The starting design is an 81-residue minibinder that lays two helices against its target, a hydrogenase maturation protease from unclassified Verrucomicrobiota.

Target sequence: MLRHGVILKVPAVFMAKALIIGYGNPLRGDDGLGWHAARRLADVAATHDAGVLTCHQLMPELAQQISEVQTVVFVDAASEGPPGRLDWRRVEPQAGPVSFTHHVSLESLLGMAKELYGRSPQAFVVSIVGETFECGEDLSPAVRAALPALVKLVDDLLAGKT

Starting binder sequence: GELEREIKMLKLNIELAEVVAKEAAKDLAEFREKAENAKDPKEKAKSFELYAKEIELYKDTLDQLFAHIRKHAEAIKRLLA

Modelled complex:
Amino acid sequence: MLRHGVILKVPAVFMAKALIIGYGNPLRGDDGLGWHAARRLADVAATHDAGVLTCHQLMPELAQQISEVQTVVFVDAASEGPPGRLDWRRVEPQAGPVSFTHHVSLESLLGMAKELYGRSPQAFVVSIVGETFECGEDLSPAVRAALPALVKLVDDLLAGKT
Amino acid sequence: GELEREIKMLKLNIELAEVVAKEAAKDLAEFREKAENAKDPKEKAKSFELYAKEIELYKDTLDQLFAHIRKHAEAIKRLLA
């Protein structure tokens, strides 16, 4: 069977198990959490045969990459709550039209993966509540102190422990 | 098929990249203003360093937008051929 480049192509023959995506602006204080976490997640990624990506903004083109994995873990700073609090949740794809006024949501990105590529992975977002988002490359002490727990949580999620 | 899916994805990427570029331009102005207004010499030097890095982010944002536009134009040419 030698057909390629059409809807009948089966790209899942060599799916990577997982993808870790840290995102945000590393020049805006705690908004750089995803970038700092990604650097600390190299060993976890190797253990789970996972890729690691960083980006400033979630772009629609990412939908193809996430459709090719079984599990995706997003890492992002949260803006609400007590600084340094570690949270996580499952993310479900949202069907329907996509509108871009400021950003693409995680749900919309997963929805695009399902709609355009026929698959959406199991998805989690892991966050630490930021203290400051001012110009700067450093994480606040409260956020930096929570990084080891974030690394362990990502490891547990990829291992199927909740 | 695959070509129409590519064209749709490129259009979505252009739309978001334009929004991101506008926000990056606002951020760049903020970084410059903070650097110009800093009073402490060490803080001022660090702030201009951050401003220079934000310029690189802005350049990267524009490069991504231009790449999407170029790829979209090429995909349209293939569709019409």

The binder's first helix sets Met9, Leu12 and Leu16 against a largely nonpolar patch around target Pro60. Farther along, its Asp27 and Glu30 form salt bridges with target Arg28, while the second helix meets target Leu27, His56 and Glu137. All structures and binding effects here are computed, with no experimental test. Each mutant is made from and compared with the template, the best design so far.

## Mutant 1

What happens with threonine in place of Glu2 and tyrosine in place of Arg5?

Prediction: The modelled interaction gets weaker. Binder position 2 has no lasting contact either way, and Tyr5 rests on target Leu116 as arginine did. Binder Leu16 loses target His103, but neither substitution can be blamed alone.

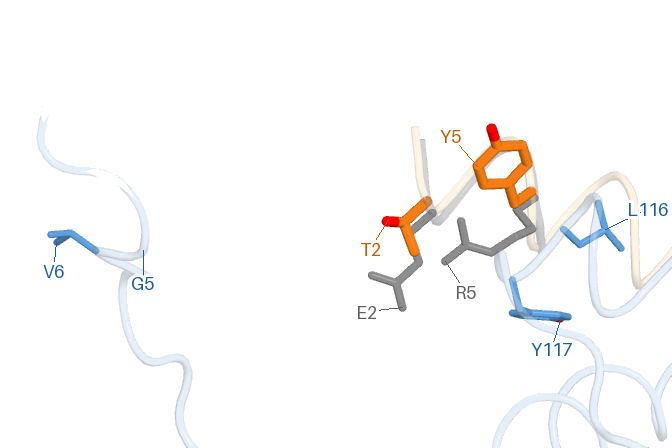
Tyrosine in place of Arg5 and threonine in place of Glu2, with old side chains gray, new ones orange, and target residues, including Leu116 and Tyr117, blue. These views use one predicted model apiece and draw its polar contacts as dashes; the text counts only contacts that most of the models share.

## Mutant 2

How about methionine in place of Glu30 and tyrosine in place of Phe31?

Prediction: The mutant scores below the template. Tyr31 hydrogen-bonds to the backbone of target Leu27 and Gly136, but the binder's salt bridges from Glu30 and Lys8 disappear, perhaps outweighing that gain.

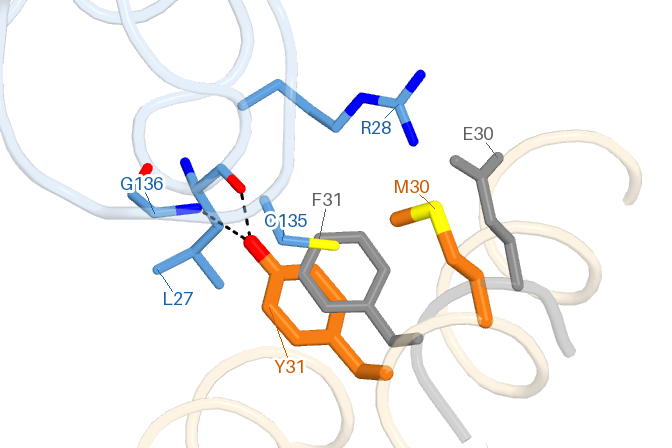
Methionine in place of Glu30 and tyrosine in place of Phe31, with target Leu27, Arg28, Cys135 and Gly136.

## Mutant 3

What follows from isoleucine in place of Leu16 and phenylalanine in place of His68?

Prediction: Modelled binding is stronger, and this becomes the template. Ile16 keeps target Met59, Pro60 and Val104 but leaves Phe100 and His103. On the second helix, Phe68 lies against target Glu61, which histidine only grazed, and binder Gln64 meets target Met59. Closer packing there may help, though neither substitution is tested alone.

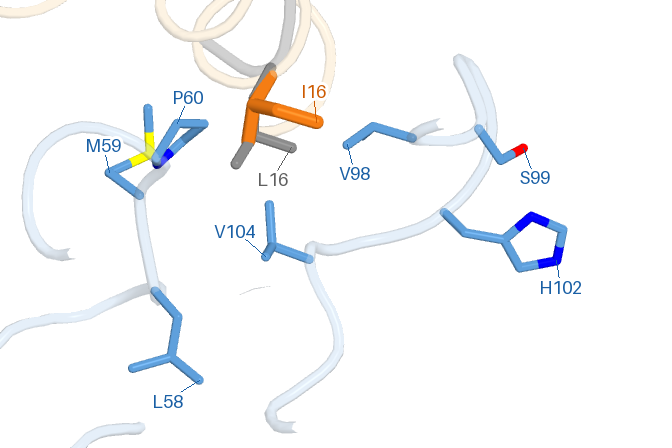
Isoleucine in place of Leu16, with target Met59, Pro60 and Val104.

## Mutant 4

Does glutamine in place of Glu30 matter?

Prediction: Expected affinity is about the same. The neutral amide replaces the salt bridge to target Arg28 with a hydrogen bond, suggesting this charge is dispensable.

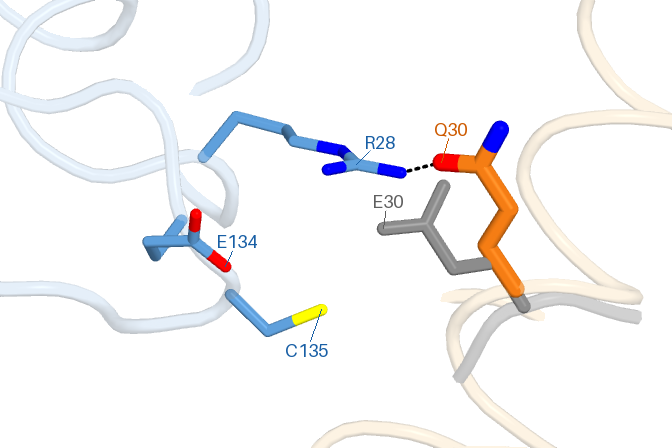
Glutamine in place of Glu30, with target Arg28, Glu134 and Cys135.

## Mutant 5

What does glutamate in place of Gln64 do?

Prediction: The mutant scores level with the template. This second-helix position leaves target Met59 and brings a negative charge near target Glu61, yet the potential repulsion carries no evident cost.

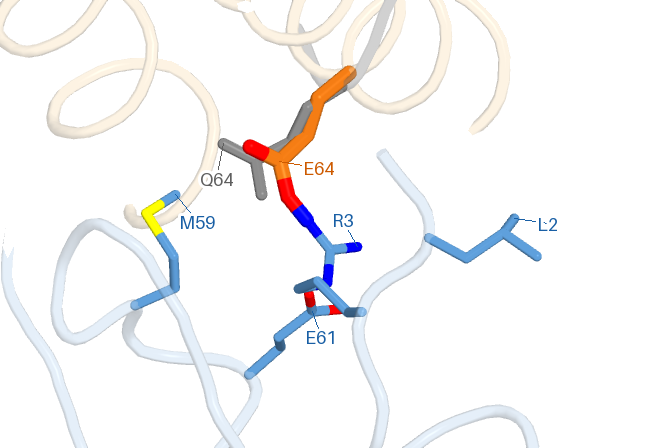
Glutamate in place of Gln64, with target Met59 and Glu61.

## Mutant 6

How does tyrosine in place of Leu12 fare?

Prediction: It is expected to enhance affinity and joins the template. Leucine touched only target Pro60, whereas tyrosine also reaches Ser99, Phe100 and Met112 and hydrogen-bonds to the Val98 backbone. Its ring probably fills this mostly nonpolar patch more completely.

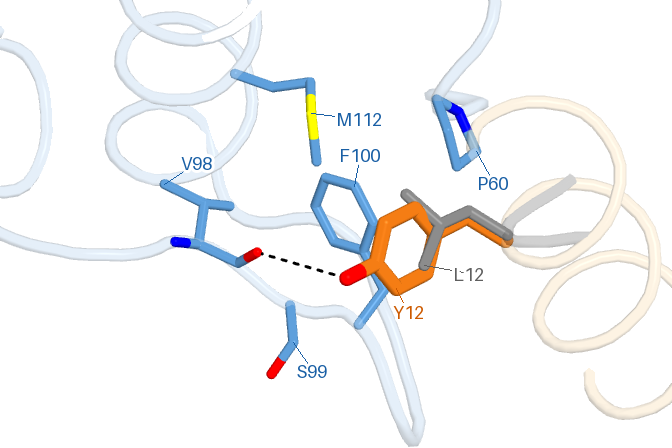
Tyrosine in place of Leu12, with target Pro60, Val98, Ser99, Phe100 and Met112.

## Mutant 7

What about glutamine in place of Asn13?

Prediction: The modelled interaction gets much weaker. The longer amide still hydrogen-bonds to target Glu61, but no longer to its backbone. Binder Met9 loses target Glu61 and Tyr117, and binder Tyr12 moves from target Pro60 toward Glu115. In this template, the extra length seems to disturb neighboring packing.

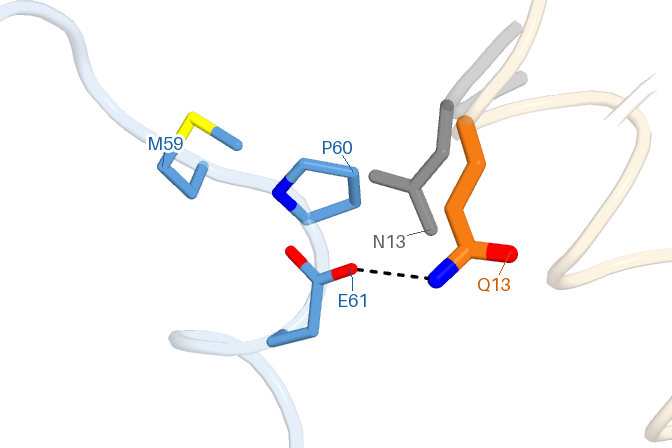
Glutamine in place of Asn13, with target Met59, Pro60 and Glu61.

## Mutant 8

What comes of tryptophan in place of Tyr12 and leucine in place of Phe68?

Prediction: The mutant is predicted to bind worse. Trp12 reaches target Glu115 and Leu116 but loses Pro60 and the Val98 hydrogen bond. Leu68 gives up target Met59 and Glu61. The binder shifts on the target, and either change in size could be responsible.

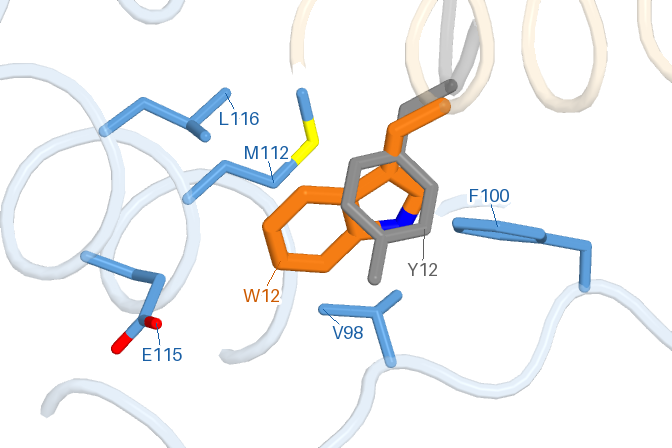
Tryptophan in place of Tyr12, the old binder overlaid on the new pose, with target Val98, Phe100, Glu115 and Leu116.

## Mutant 9

And lysine in place of Glu30, with leucine in place of Phe68?

Prediction: This pair is expected to reduce affinity sharply. Lys30 makes no lasting contact, plausibly because target Arg28 repels it. Leu68 only brushes target Pro60, and the binder shifts again. Both shifted mutants share Leu68, which implicates it without isolating it.

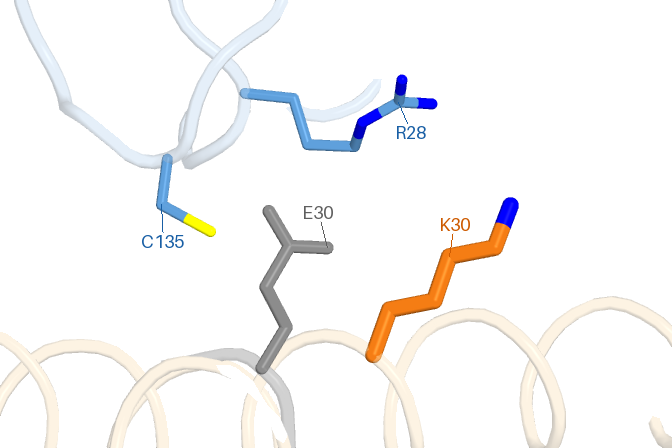
Lysine in place of Glu30, with target Arg28 and Cys135.

## Mutant 10

What does methionine in place of Glu30 do alone?

Prediction: Computed binding is essentially unchanged. Methionine lies along target Arg28, apparently compensating for the lost salt bridge. Mutant 2's setback may therefore stem from binder Tyr31 or the combination, although the template then differed.

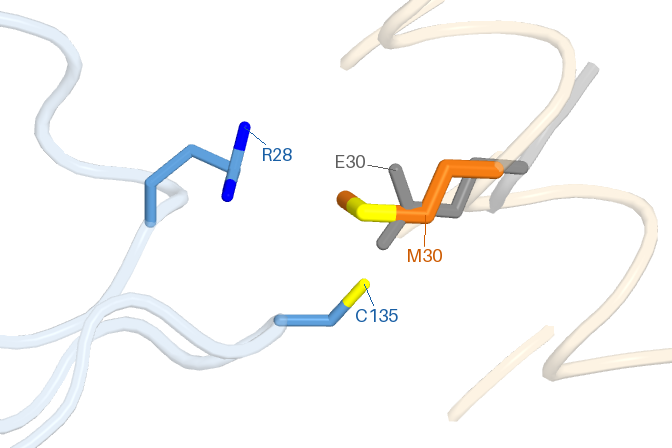
Methionine in place of Glu30, with target Arg28 and Cys135.

## Mutant 11

How do tyrosine in place of Lys8 and phenylalanine in place of Tyr12 fare?

Prediction: The mutant roughly ties with the template. Tyr8 trades a salt bridge with target Glu115 for contact with Leu116. Phe12 keeps the ring's packing without the hydrogen bond to target Val98, hinting that the ring matters more than the hydroxyl.

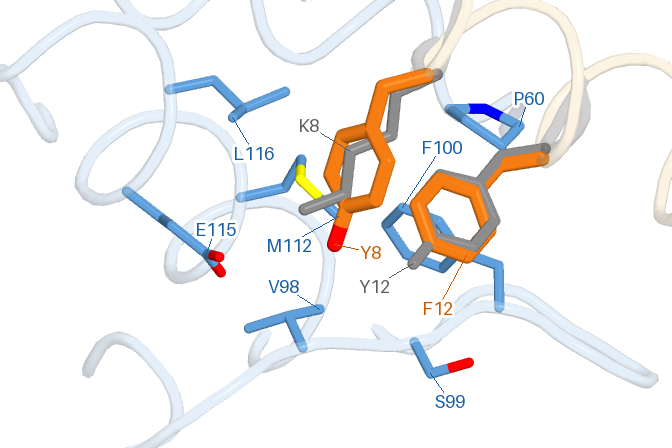
Tyrosine in place of Lys8 and phenylalanine in place of Tyr12, with target Pro60, Phe100, Glu115 and Leu116.

## Mutant 12

What is the effect of glutamine in place of Glu54?

Prediction: The modelled interaction holds steady. Glutamate rested on target Leu27, while glutamine only skims it and Asn25, so that packing seems to contribute little.

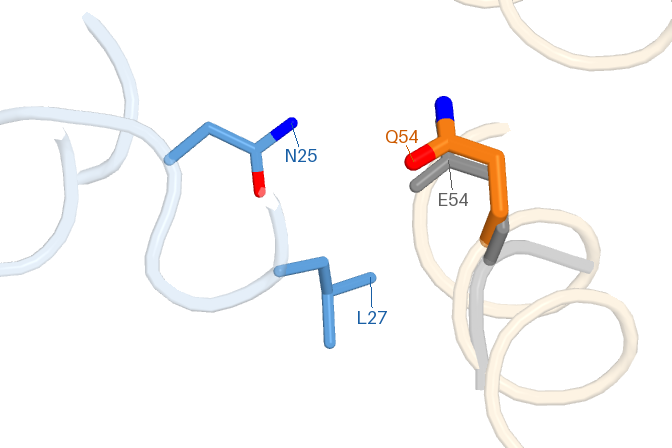
Glutamine in place of Glu54, with target Asn25 and Leu27.

## Mutant 13

What about phenylalanine in place of Leu57 and tryptophan in place of Phe68?

Prediction: Expected affinity stays about the same. Both larger side chains keep the old partners, target His56 for Phe57 and target Met59 and Glu61 for Trp68. The second helix appears to tolerate the bulk without profiting.

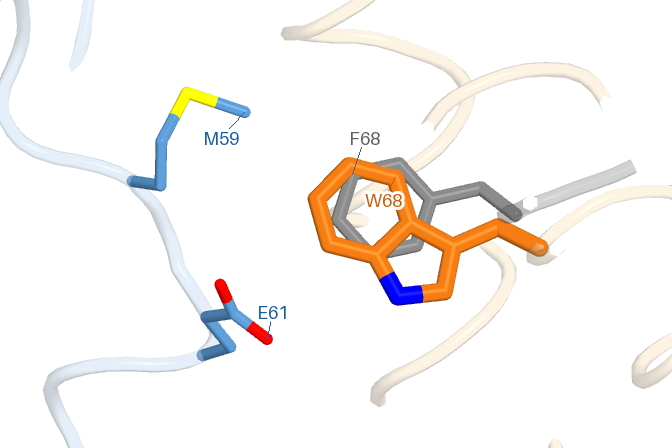
Tryptophan in place of Phe68, with target Met59 and Glu61.

## Mutant 14

What happens with proline in place of Lys26?

Prediction: The mutant scores above the template and replaces it. Neither residue makes lasting target contact, and proline usually strains a helix. Elsewhere, binder Tyr12 gains packing against target Val98, binder Glu54 hydrogen-bonds to target Asn25, and binder Asn13 switches from the backbone of target Glu61 to its side chain. The first helix may settle differently, but the contacts offer no clear explanation.

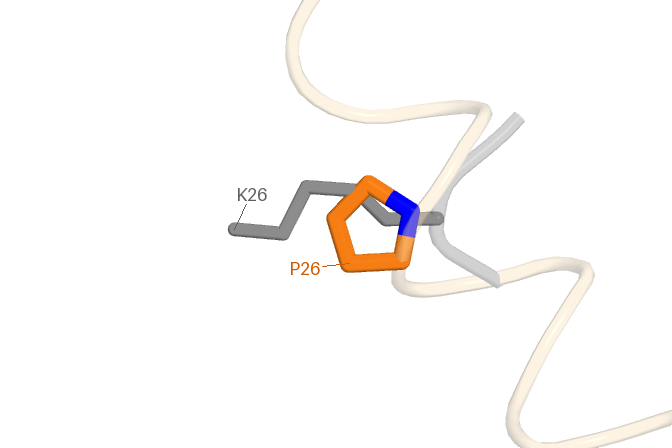
Proline in place of Lys26, with no target residue near enough to draw.

## Mutant 15

Does methionine in place of Leu50 matter?

Prediction: Modelled binding is much the same. Leucine touched only target Glu137, and methionine adds Leu27, Cys135 and Gly136. Wider contact with these loops brings no evident benefit.

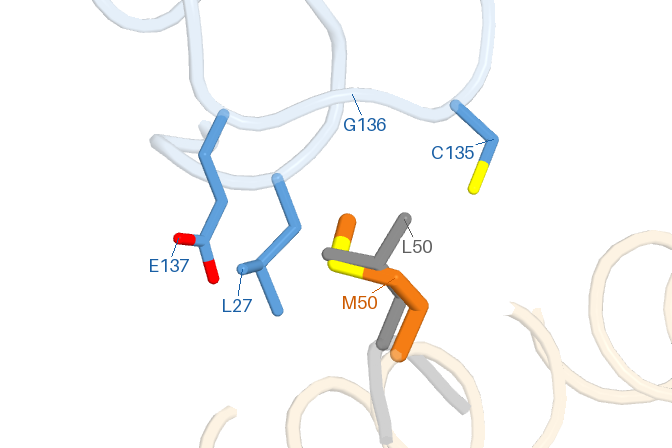
Methionine in place of Leu50, with target Leu27, Cys135, Gly136 and Glu137.

## Mutant 16

How does glutamine in place of Asn13 fare on the present template?

Prediction: It scores about even. Both amides touch target Pro60 and hydrogen-bond to Glu61. The backbone bond lost in mutant 7 is already absent, which may explain why the same substitution is now tolerated.

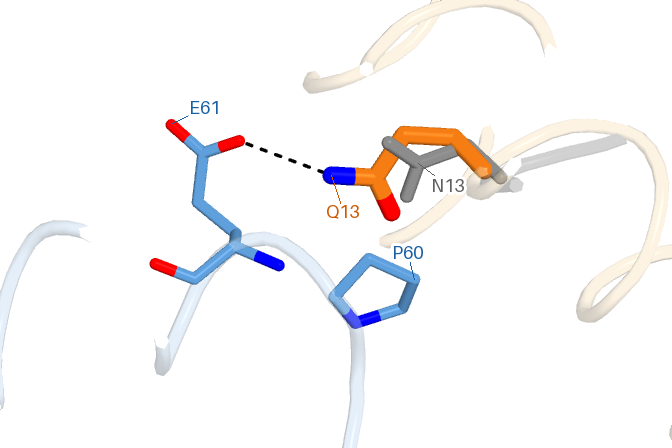
Glutamine in place of Asn13, with target Pro60 and Glu61.

## Mutant 17

What follows from aspartate in place of Asn13 and glutamate in place of Asp27?

Prediction: No clear change in affinity is expected. Binder Glu27 preserves the salt bridge to target Arg28. Asp13 loses the hydrogen bond to target Glu61 and sets a like charge beside it. New contacts from binder Val20 and Thr61 to target Gln57 may compensate.

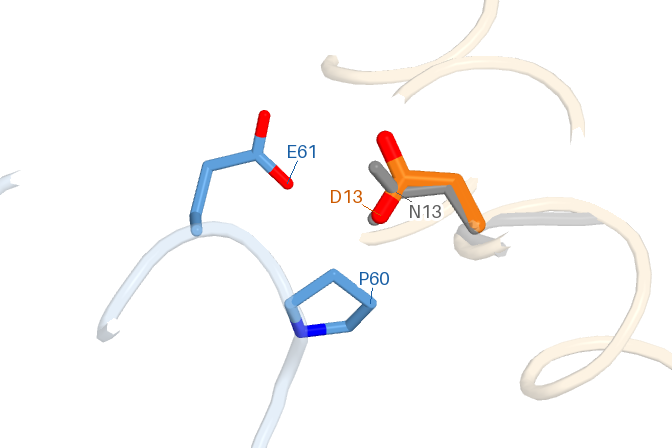
Aspartate in place of Asn13, with target Pro60 and Glu61.

## What the target wants

The best design is mutant 14, predicted to bind far better than the start, with a confidently modelled interface. It carries Tyr12, Ile16, Pro26 and Phe68.

Final binder sequence: GELEREIKMLKYNIEIAEVVAKEAAPDLAEFREKAENAKDPKEKAKSFELYAKEIELYKDTLDQLFAFIRKHAEAIKRLLA

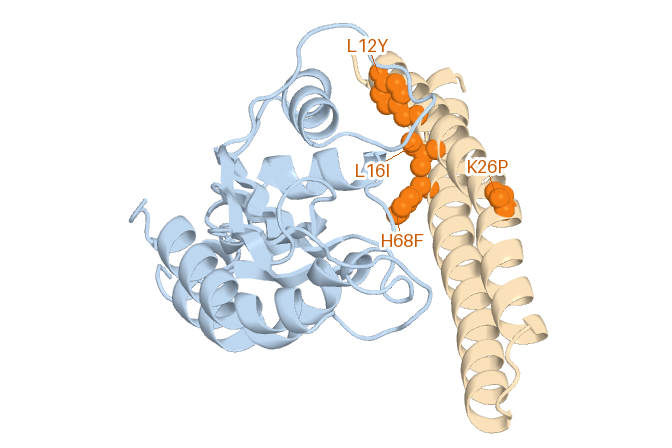
The final complex, with the target pale blue, the binder pale orange, and side chains that differ from the start as orange spheres.

The predictions favor a six-membered aromatic ring at binder position 12, against target Pro60, Phe100 and Met112, flanked by the binder's nonpolar Met9 and Ile16. They also favor phenylalanine or tryptophan at 68, over target Met59 and Glu61, though that position is never changed alone. Proline at 26 appears to help indirectly.

An acidic residue at binder position 27 pairs with target Arg28, while position 30 accepts glutamate, glutamine or methionine. Asparagine is the safest choice at 13, where tolerance for glutamine depends on the template. Larger or longer side chains at 50 and 57 bring no evident gain.

The predictions argue against leucine at 68, especially with lysine at 30, and more tentatively against tryptophan at 12 and tyrosine at 5 or 31. Each of these appears only in a paired substitution, so its individual cost remains uncertain.